# Minibinder design against a Nocardioides SnoaL-like domain-containing protein

Target sequence: MAETVQLLTTYAESIATRDWTRLRAVLADTTVVTLLHTGEQYDADGFVAFNRDYDGGWVFTADEVVDGGERGVLRAHVELEGETFHVATFASLDATSDRLTDLVEVWTEAVSPHPARG

Starting binder sequence: MTERERRRRMKRFLRGLLEEVERDPEEFNRRSRPPGAREEGERPRLSPEEFKRLLTRVVGDELAAIDRVDRAE

Backbone model:
């Protein structure tokens, strides 16, 4: 609950500051991250590398984190070269490690009618 | 901002995703991408039907869960 929200907040701050060591630390060793649009899955190290190796001067901003009871949800956006992209990231708490696990990402371009206006 | 207000804003956002995929799953599937289109264009996508099914399940389950949190408060 509150721990998942704190972990997702740290998760978002780590990406925003490009702190890959800190990002890795909040992910359980057994984490699977799914990108919904392709169904592609990454383990924890693979997902960190995916973000680290992502080219460009992108800027990641966390918009809000919500406790959904069993899962937490992060809403964030990324700006790159004048374009804005939004993401909803869903994550569970791994009770064994007290880290995030079972992450799912849903991305969308900032083209109307995207509901998030912040 | 209270947690109830945050949940309300999140639910509005999540409902918007469901509305988009219901209206035009093929179009929304094309717009569902992270930045860096070059990398996205080289990877396989789920079919619009599979994308709609999974997104509806993931988002719908979360909306129901948030509603349960609201009722418990």
């Amino acid at each position: 609950m509150a721990e998942t929200v704190q972990l997702l907040t740290t998760y978002a701050e780590s990406i925003a500051t490009r702190d890959w060591t800190r990002l890795r630390a909040v992910l359980a060793d057994t984490t699977v991250v799914t990108l919904l649009h392709t169904g592609e899955q990454y383990d924890a190290d693979g997902f960190v590398a995916f973000n680290r190796d992502y080219d460009g001067g992108w800027v990641f901003t966390a918009d809000e984190v919500v406790d959904g009871g069993e899962r937490g949800v992060l809403r964030a956006h990324v700006e790159l070269e004048g374009e804005t992209f939004h993401v909803a990231t869903f994550a569970s708490l791994d009770a064994t490690s007290d880290r995030l696990t079972d992450l799912v990402e849903v991305w969308t371009e900032a083209v109307s009618p995207h509901p998030a206006r912040g | 901002m209270t947690e109830r207000e945050r949940r309300r804003r999140m639910k509005r956002f999540l409902r918007g995703l469901l509305e988009e995929v219901e209206r035009d799953p093929e179009e929304f599937n094309r717009r569902s991408r992270p930045p860096g289109a070059r990398e996205e264009g080289e990877r396989p996508r789920l079919s619009p039907e599979e994308f709609k099914r999974l997104l509806t399940r993931v988002v719908g389950d979360e909306l129901a869960a948030i509603d349960r949190v609201d009722r418990a408060e």

All structures and outcomes here are computed predictions, not experimental measurements.

## Helix 1 and the central loop

The binder is altered by changing methionine 10 to leucine in helix 1, where the methionine rests against target Val66, Val73, Leu74 and Arg75. Its predicted grip loosens, so the starting design remains the running best. Leucine keeps the valines but misses Leu74 and Arg75, suggesting that a longer, unbranched chain fits these strands better.

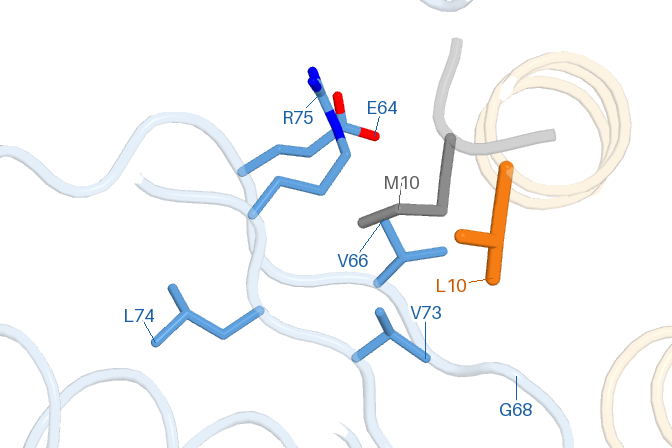
Methionine 10 to leucine, with the old side chain gray, the new one orange and target residues, including Val66, Val73 and Arg75, blue. Each close-up shows one of several predicted models, with close polar atoms joined by dashes; only those that persist from model to model count as bonds in the text.

The next candidate changes leucine 46 to arginine and arginine 57 to glutamate. Loop residue Leu46 lies along target His37, Thr38 and Gly39, sharing a backbone hydrogen bond with His37; binder Arg57, in helix 3, has no lasting target contact. The modelled complex binds more tightly than the running best, and both changes carry forward. Arg46 keeps that bond and adds one to the backbone of target Leu36, while Glu57 stays off the interface. The added bond may explain the gain, though neither change is tested alone.

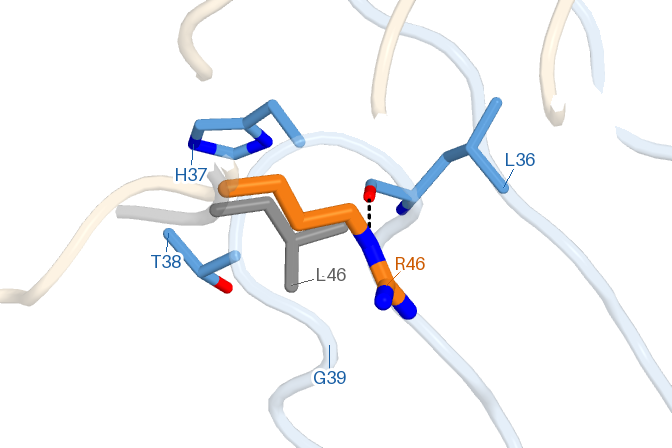
Leucine 46 to arginine, beside target Leu36, His37 and Thr38.

## Contacts around the target's strands and loops

Arginine 9 to tyrosine comes with glutamate 62 to glutamine. Binder Arg9 forms a salt bridge with target Glu64 near the like-charged Arg75, and binder Glu62 touches target Val73 and Phe90. Following these changes, the binder is expected to bind about as tightly as the running best, which stands. Tyr9 loses the bridge, while Gln62 adds a hydrogen bond to the backbone of target Arg71. The effects may cancel, or both may be small.

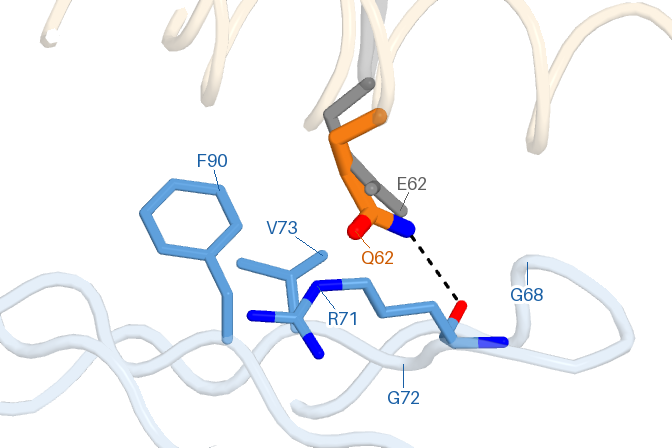
Glutamate 62 to glutamine, near target Arg71, Val73 and Phe90.

The binder is altered by glutamate 20 to tyrosine and arginine 46 to glycine. Glu20 only grazes target Val111, whereas Arg46 bonds to target Leu36 and His37. The computed grip loosens, and the pair is dropped. Tyr20 remains peripheral, and Gly46 holds no steady contact. Flexible glycine probably lets this stretch of loop drift, although its effect is not isolated.

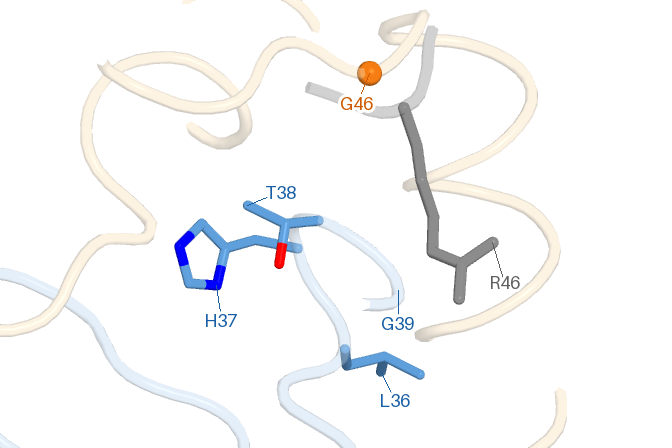
Arginine 46 to glycine, beside target Leu36, His37 and Thr38.

In helix 3, alanine 65 to proline accompanies valine 69 to threonine. The alanine brushes target Gly68, and the valine sits against it. This complex is predicted to bind less tightly than the running best and is set aside. Pro65 meets target Gly69, but Thr69 loses touch. Proline may distort the helix, and polar threonine may suit this contact less well.

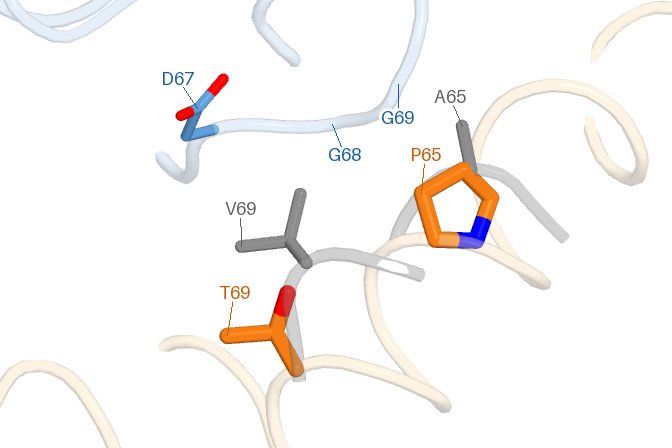
Alanine 65 to proline and valine 69 to threonine, by target Asp67, Gly68 and Gly69.

Another candidate changes arginine 31 to valine and proline 44 to lysine. Arg31, in helix 2, lies against target Glu109 and Val111, while loop residue Pro44 skims target Thr38. Predicted binding stays about level, and neither change is kept. Val31 loses that packing but preserves a backbone hydrogen bond to Glu109, and Lys44 settles against target Thr38 and Glu40, perhaps compensating.

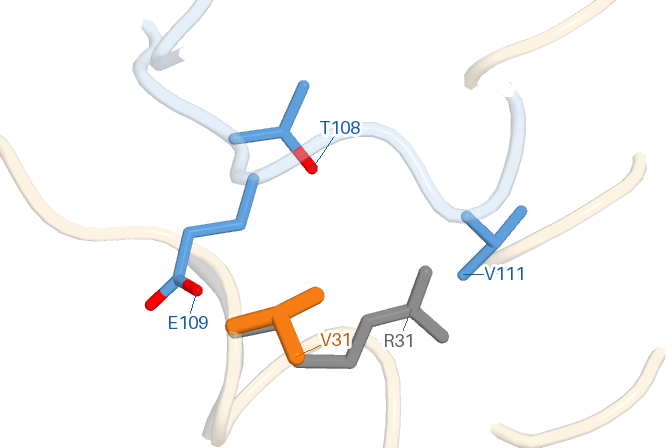
Arginine 31 to valine, near target Thr108, Glu109 and Val111.

The binder is altered by arginine 7 to isoleucine and phenylalanine 51 to tyrosine. Arg7 touches target Val66 from helix 1, and Phe51 touches target Leu36 and His37 from helix 3. Its modelled grip is much as it was, so the running best stays. Both replacements keep the same partners, which may explain the tolerance despite shifting contacts elsewhere.

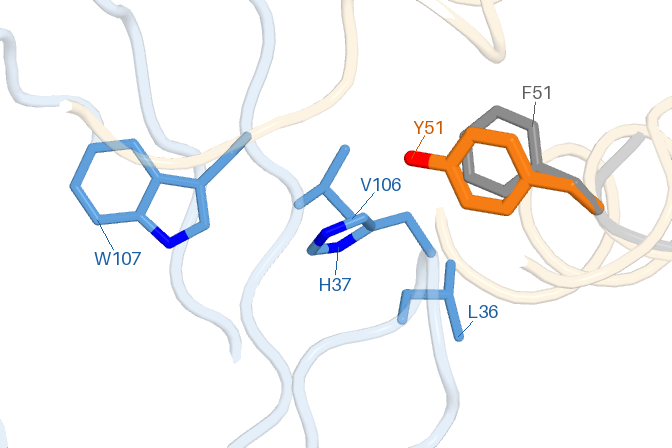
Phenylalanine 51 to tyrosine, beside target Leu36 and His37.

Arginine 9 to lysine changes only the binder's salt-bridge partner for target Glu64. The complex is computed to bind about as tightly as the running best, and arginine is retained. Lysine still touches Glu64 but forms no bridge, suggesting that this charge pair contributes little.

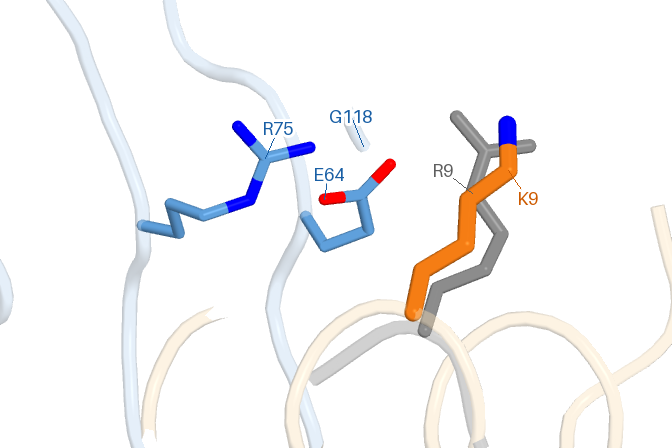
Arginine 9 to lysine, near target Glu64 and Arg75.

## The surfaces around target Trp107 and Phe90

Proline 34 to leucine changes a binder loop residue that leans on target Trp107. Following this change, the binder is predicted to bind more tightly and becomes the running best. Leu34 keeps Trp107 and also reaches target Leu35 and Phe50, probably burying more of this hydrophobic patch.

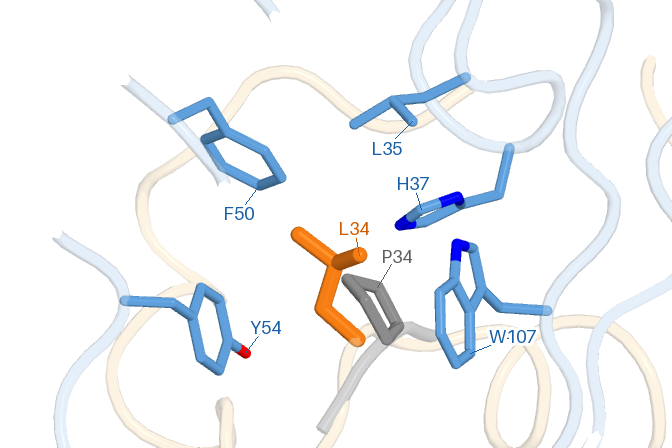
Proline 34 to leucine, among target Leu35, Phe50 and Trp107.

The binder is altered by methionine 10 to leucine together with glutamate 62 to phenylalanine. Met10 spans target Glu64, Val66 and Val73 through Arg75; Glu62 meets target Val73 and Phe90. The predicted grip loosens greatly, and both changes are discarded. Leu10 again keeps only the valines, while Phe62 adds target Arg71, Gly72 and Ala91. Leucine was already unfavorable alone and the rigid ring may fit poorly, but the contacts do not explain so large a loss.

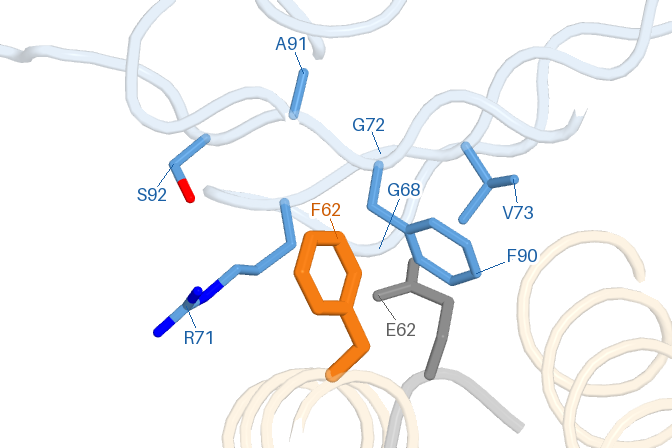
Glutamate 62 to phenylalanine, near target Arg71, Val73, Phe90 and Ala91.

Proline 44 to serine replaces a loop residue in glancing contact with target Thr38. The modelled complex binds about as tightly as the running best, which keeps its proline. Serine makes equally faint contact, so this position probably matters little.

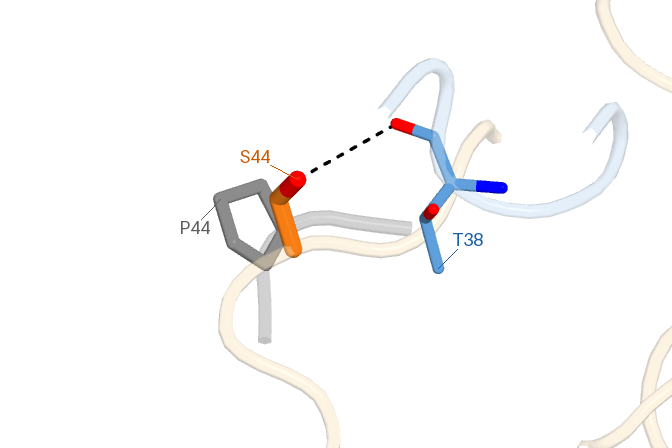
Proline 44 to serine, beside target Thr38.

Serine 47 to aspartate is paired with glutamate 62 to methionine. Loop residue Ser47 has no stable target partner, and Glu62 lies on target Val73 and Phe90. Following these changes, the binder is expected to bind more tightly, and both carry forward. Asp47 stays clear of the target, while Met62 extends its contacts to target Arg71 and Gly72. A flexible, uncharged chain plausibly suits this largely nonpolar surface, though aspartate could also help by stabilizing the start of helix 3.

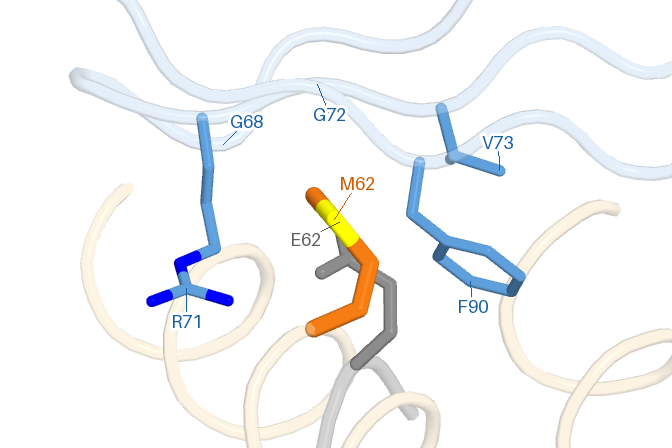
Glutamate 62 to methionine, among target Arg71, Gly72, Val73 and Phe90.

The binder is altered by proline 35 to arginine and methionine 62 to isoleucine. Pro35 nestles among target Tyr54, Val78, Leu80, Phe85 and Trp107, its backbone hydrogen-bonded to Tyr54; Met62 covers target Arg71 through Val73 and Phe90. The computed grip loosens, and neither change is kept. Ile62 retains those partners. Arg35 bonds to target Asn51 but gives up Leu80, Phe85 and the Tyr54 bond, so a long, charged chain in this hydrophobic pocket is the likelier cause.

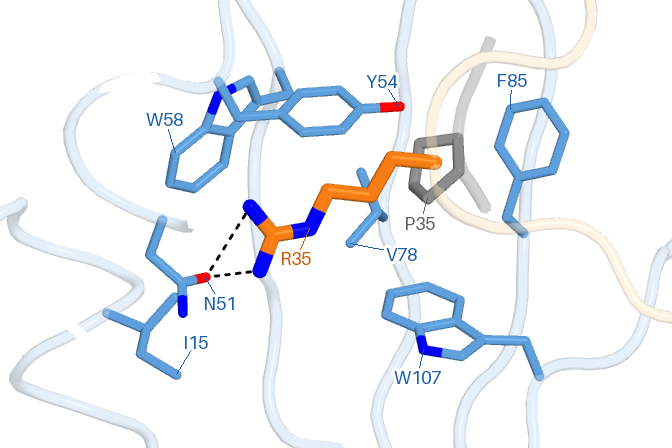
Proline 35 to arginine, among target Asn51, Tyr54, Phe85 and Trp107.

Leucine 34 to phenylalanine comes with valine 58 to alanine. Leu34 contacts target Leu35, Phe50 and Trp107, while Val58, in helix 3, contacts target Phe90 and Val104. The complex is predicted to bind less tightly than the running best, which stands. Phe34 adds target His37, but binder Pro35 stops packing against target Tyr54, and Ala58 scarcely reaches Phe90. Crowding in the loop, a gap beneath the helix, or both could be responsible.

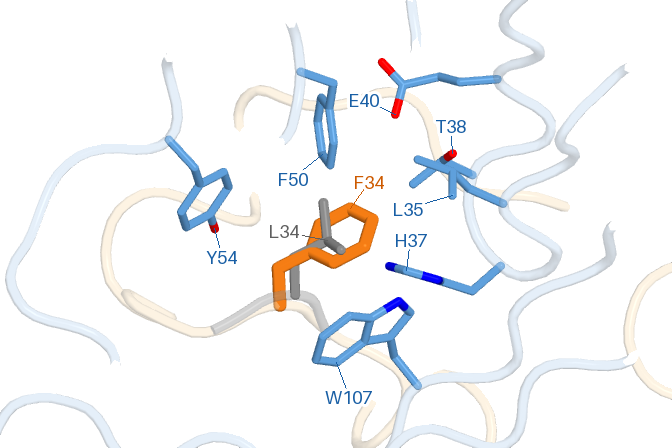
Leucine 34 to phenylalanine, near target Leu35, His37, Phe50 and Trp107.

Leucine 34 to proline restores the starting residue where leucine meets target Leu35, Phe50 and Trp107. Following this change, the binder is expected to bind less tightly, so leucine stays. Proline reaches only Trp107, supporting the idea that the wider hydrophobic contact matters.

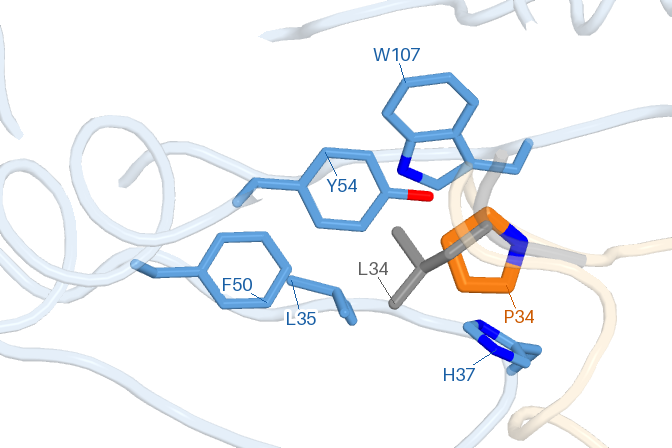
Leucine 34 to proline, among target Leu35, Phe50 and Trp107.

## Helix 1 beside target Arg75

The binder is altered by phenylalanine 13 to glutamate, replacing a ring that rests on target Arg75 and Ala88. Its predicted grip is about the same, and the change is not adopted. Glu13 loses Ala88 but still touches Arg75, whose opposite charge may offset the lost packing.

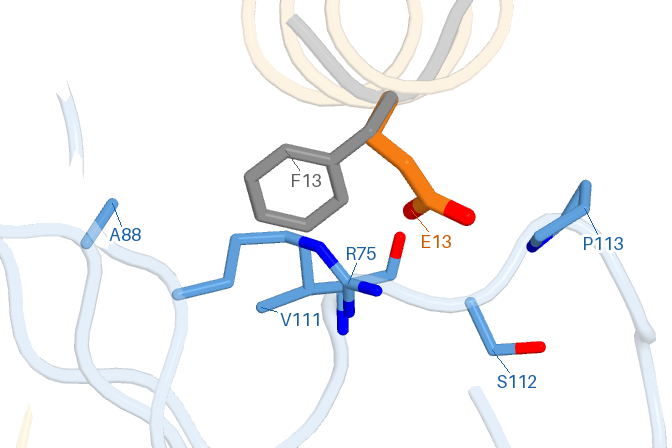
Phenylalanine 13 to glutamate, near target Arg75 and Ala88.

## The whole interface

The best design carries proline 34 to leucine, leucine 46 to arginine, serine 47 to aspartate, arginine 57 to glutamate and glutamate 62 to methionine. It is predicted to bind far better than the start, with a confidently modelled interface.

Final binder sequence: MTERERRRRMKRFLRGLLEEVERDPEEFNRRSRLPGAREEGERPRRDPEEFKRLLTEVVGDMLAAIDRVDRAE

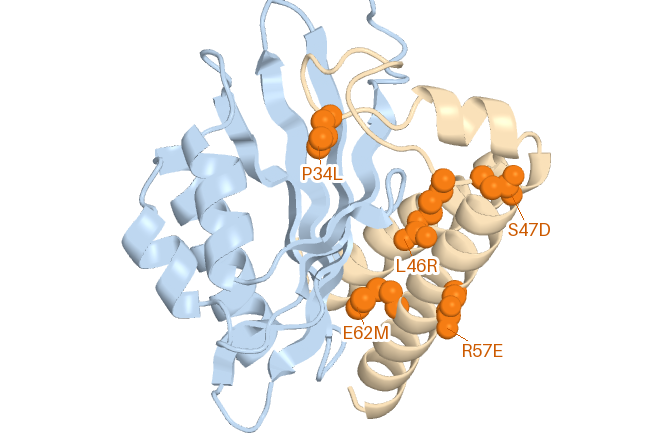
The final complex, with the target pale blue, the binder pale orange and side chains that differ from the start as orange spheres.

The predictions favor a binder loop that fills the hydrophobic surface around target Trp107. Leucine at binder position 34 has the clearest support, having been tested alone in both directions. Paired changes suggest proline at 35, arginine at 46 for backbone bonding to target Leu36 and His37, and valine at 58 with methionine at 62 over target Phe90. At binder position 10, methionine is preferred to leucine against target Val66 and Val73.

Binder positions 7, 9, 13, 31, 44 and 51 tolerate the replacements tried. The predictions disfavor candidates with phenylalanine at 34, arginine at 35, glycine at 46, alanine at 58, phenylalanine or isoleucine at 62, or proline at 65 with threonine at 69, though none of these is tested alone. Overall, they favor nonpolar side chains shaped to each patch over added bulk.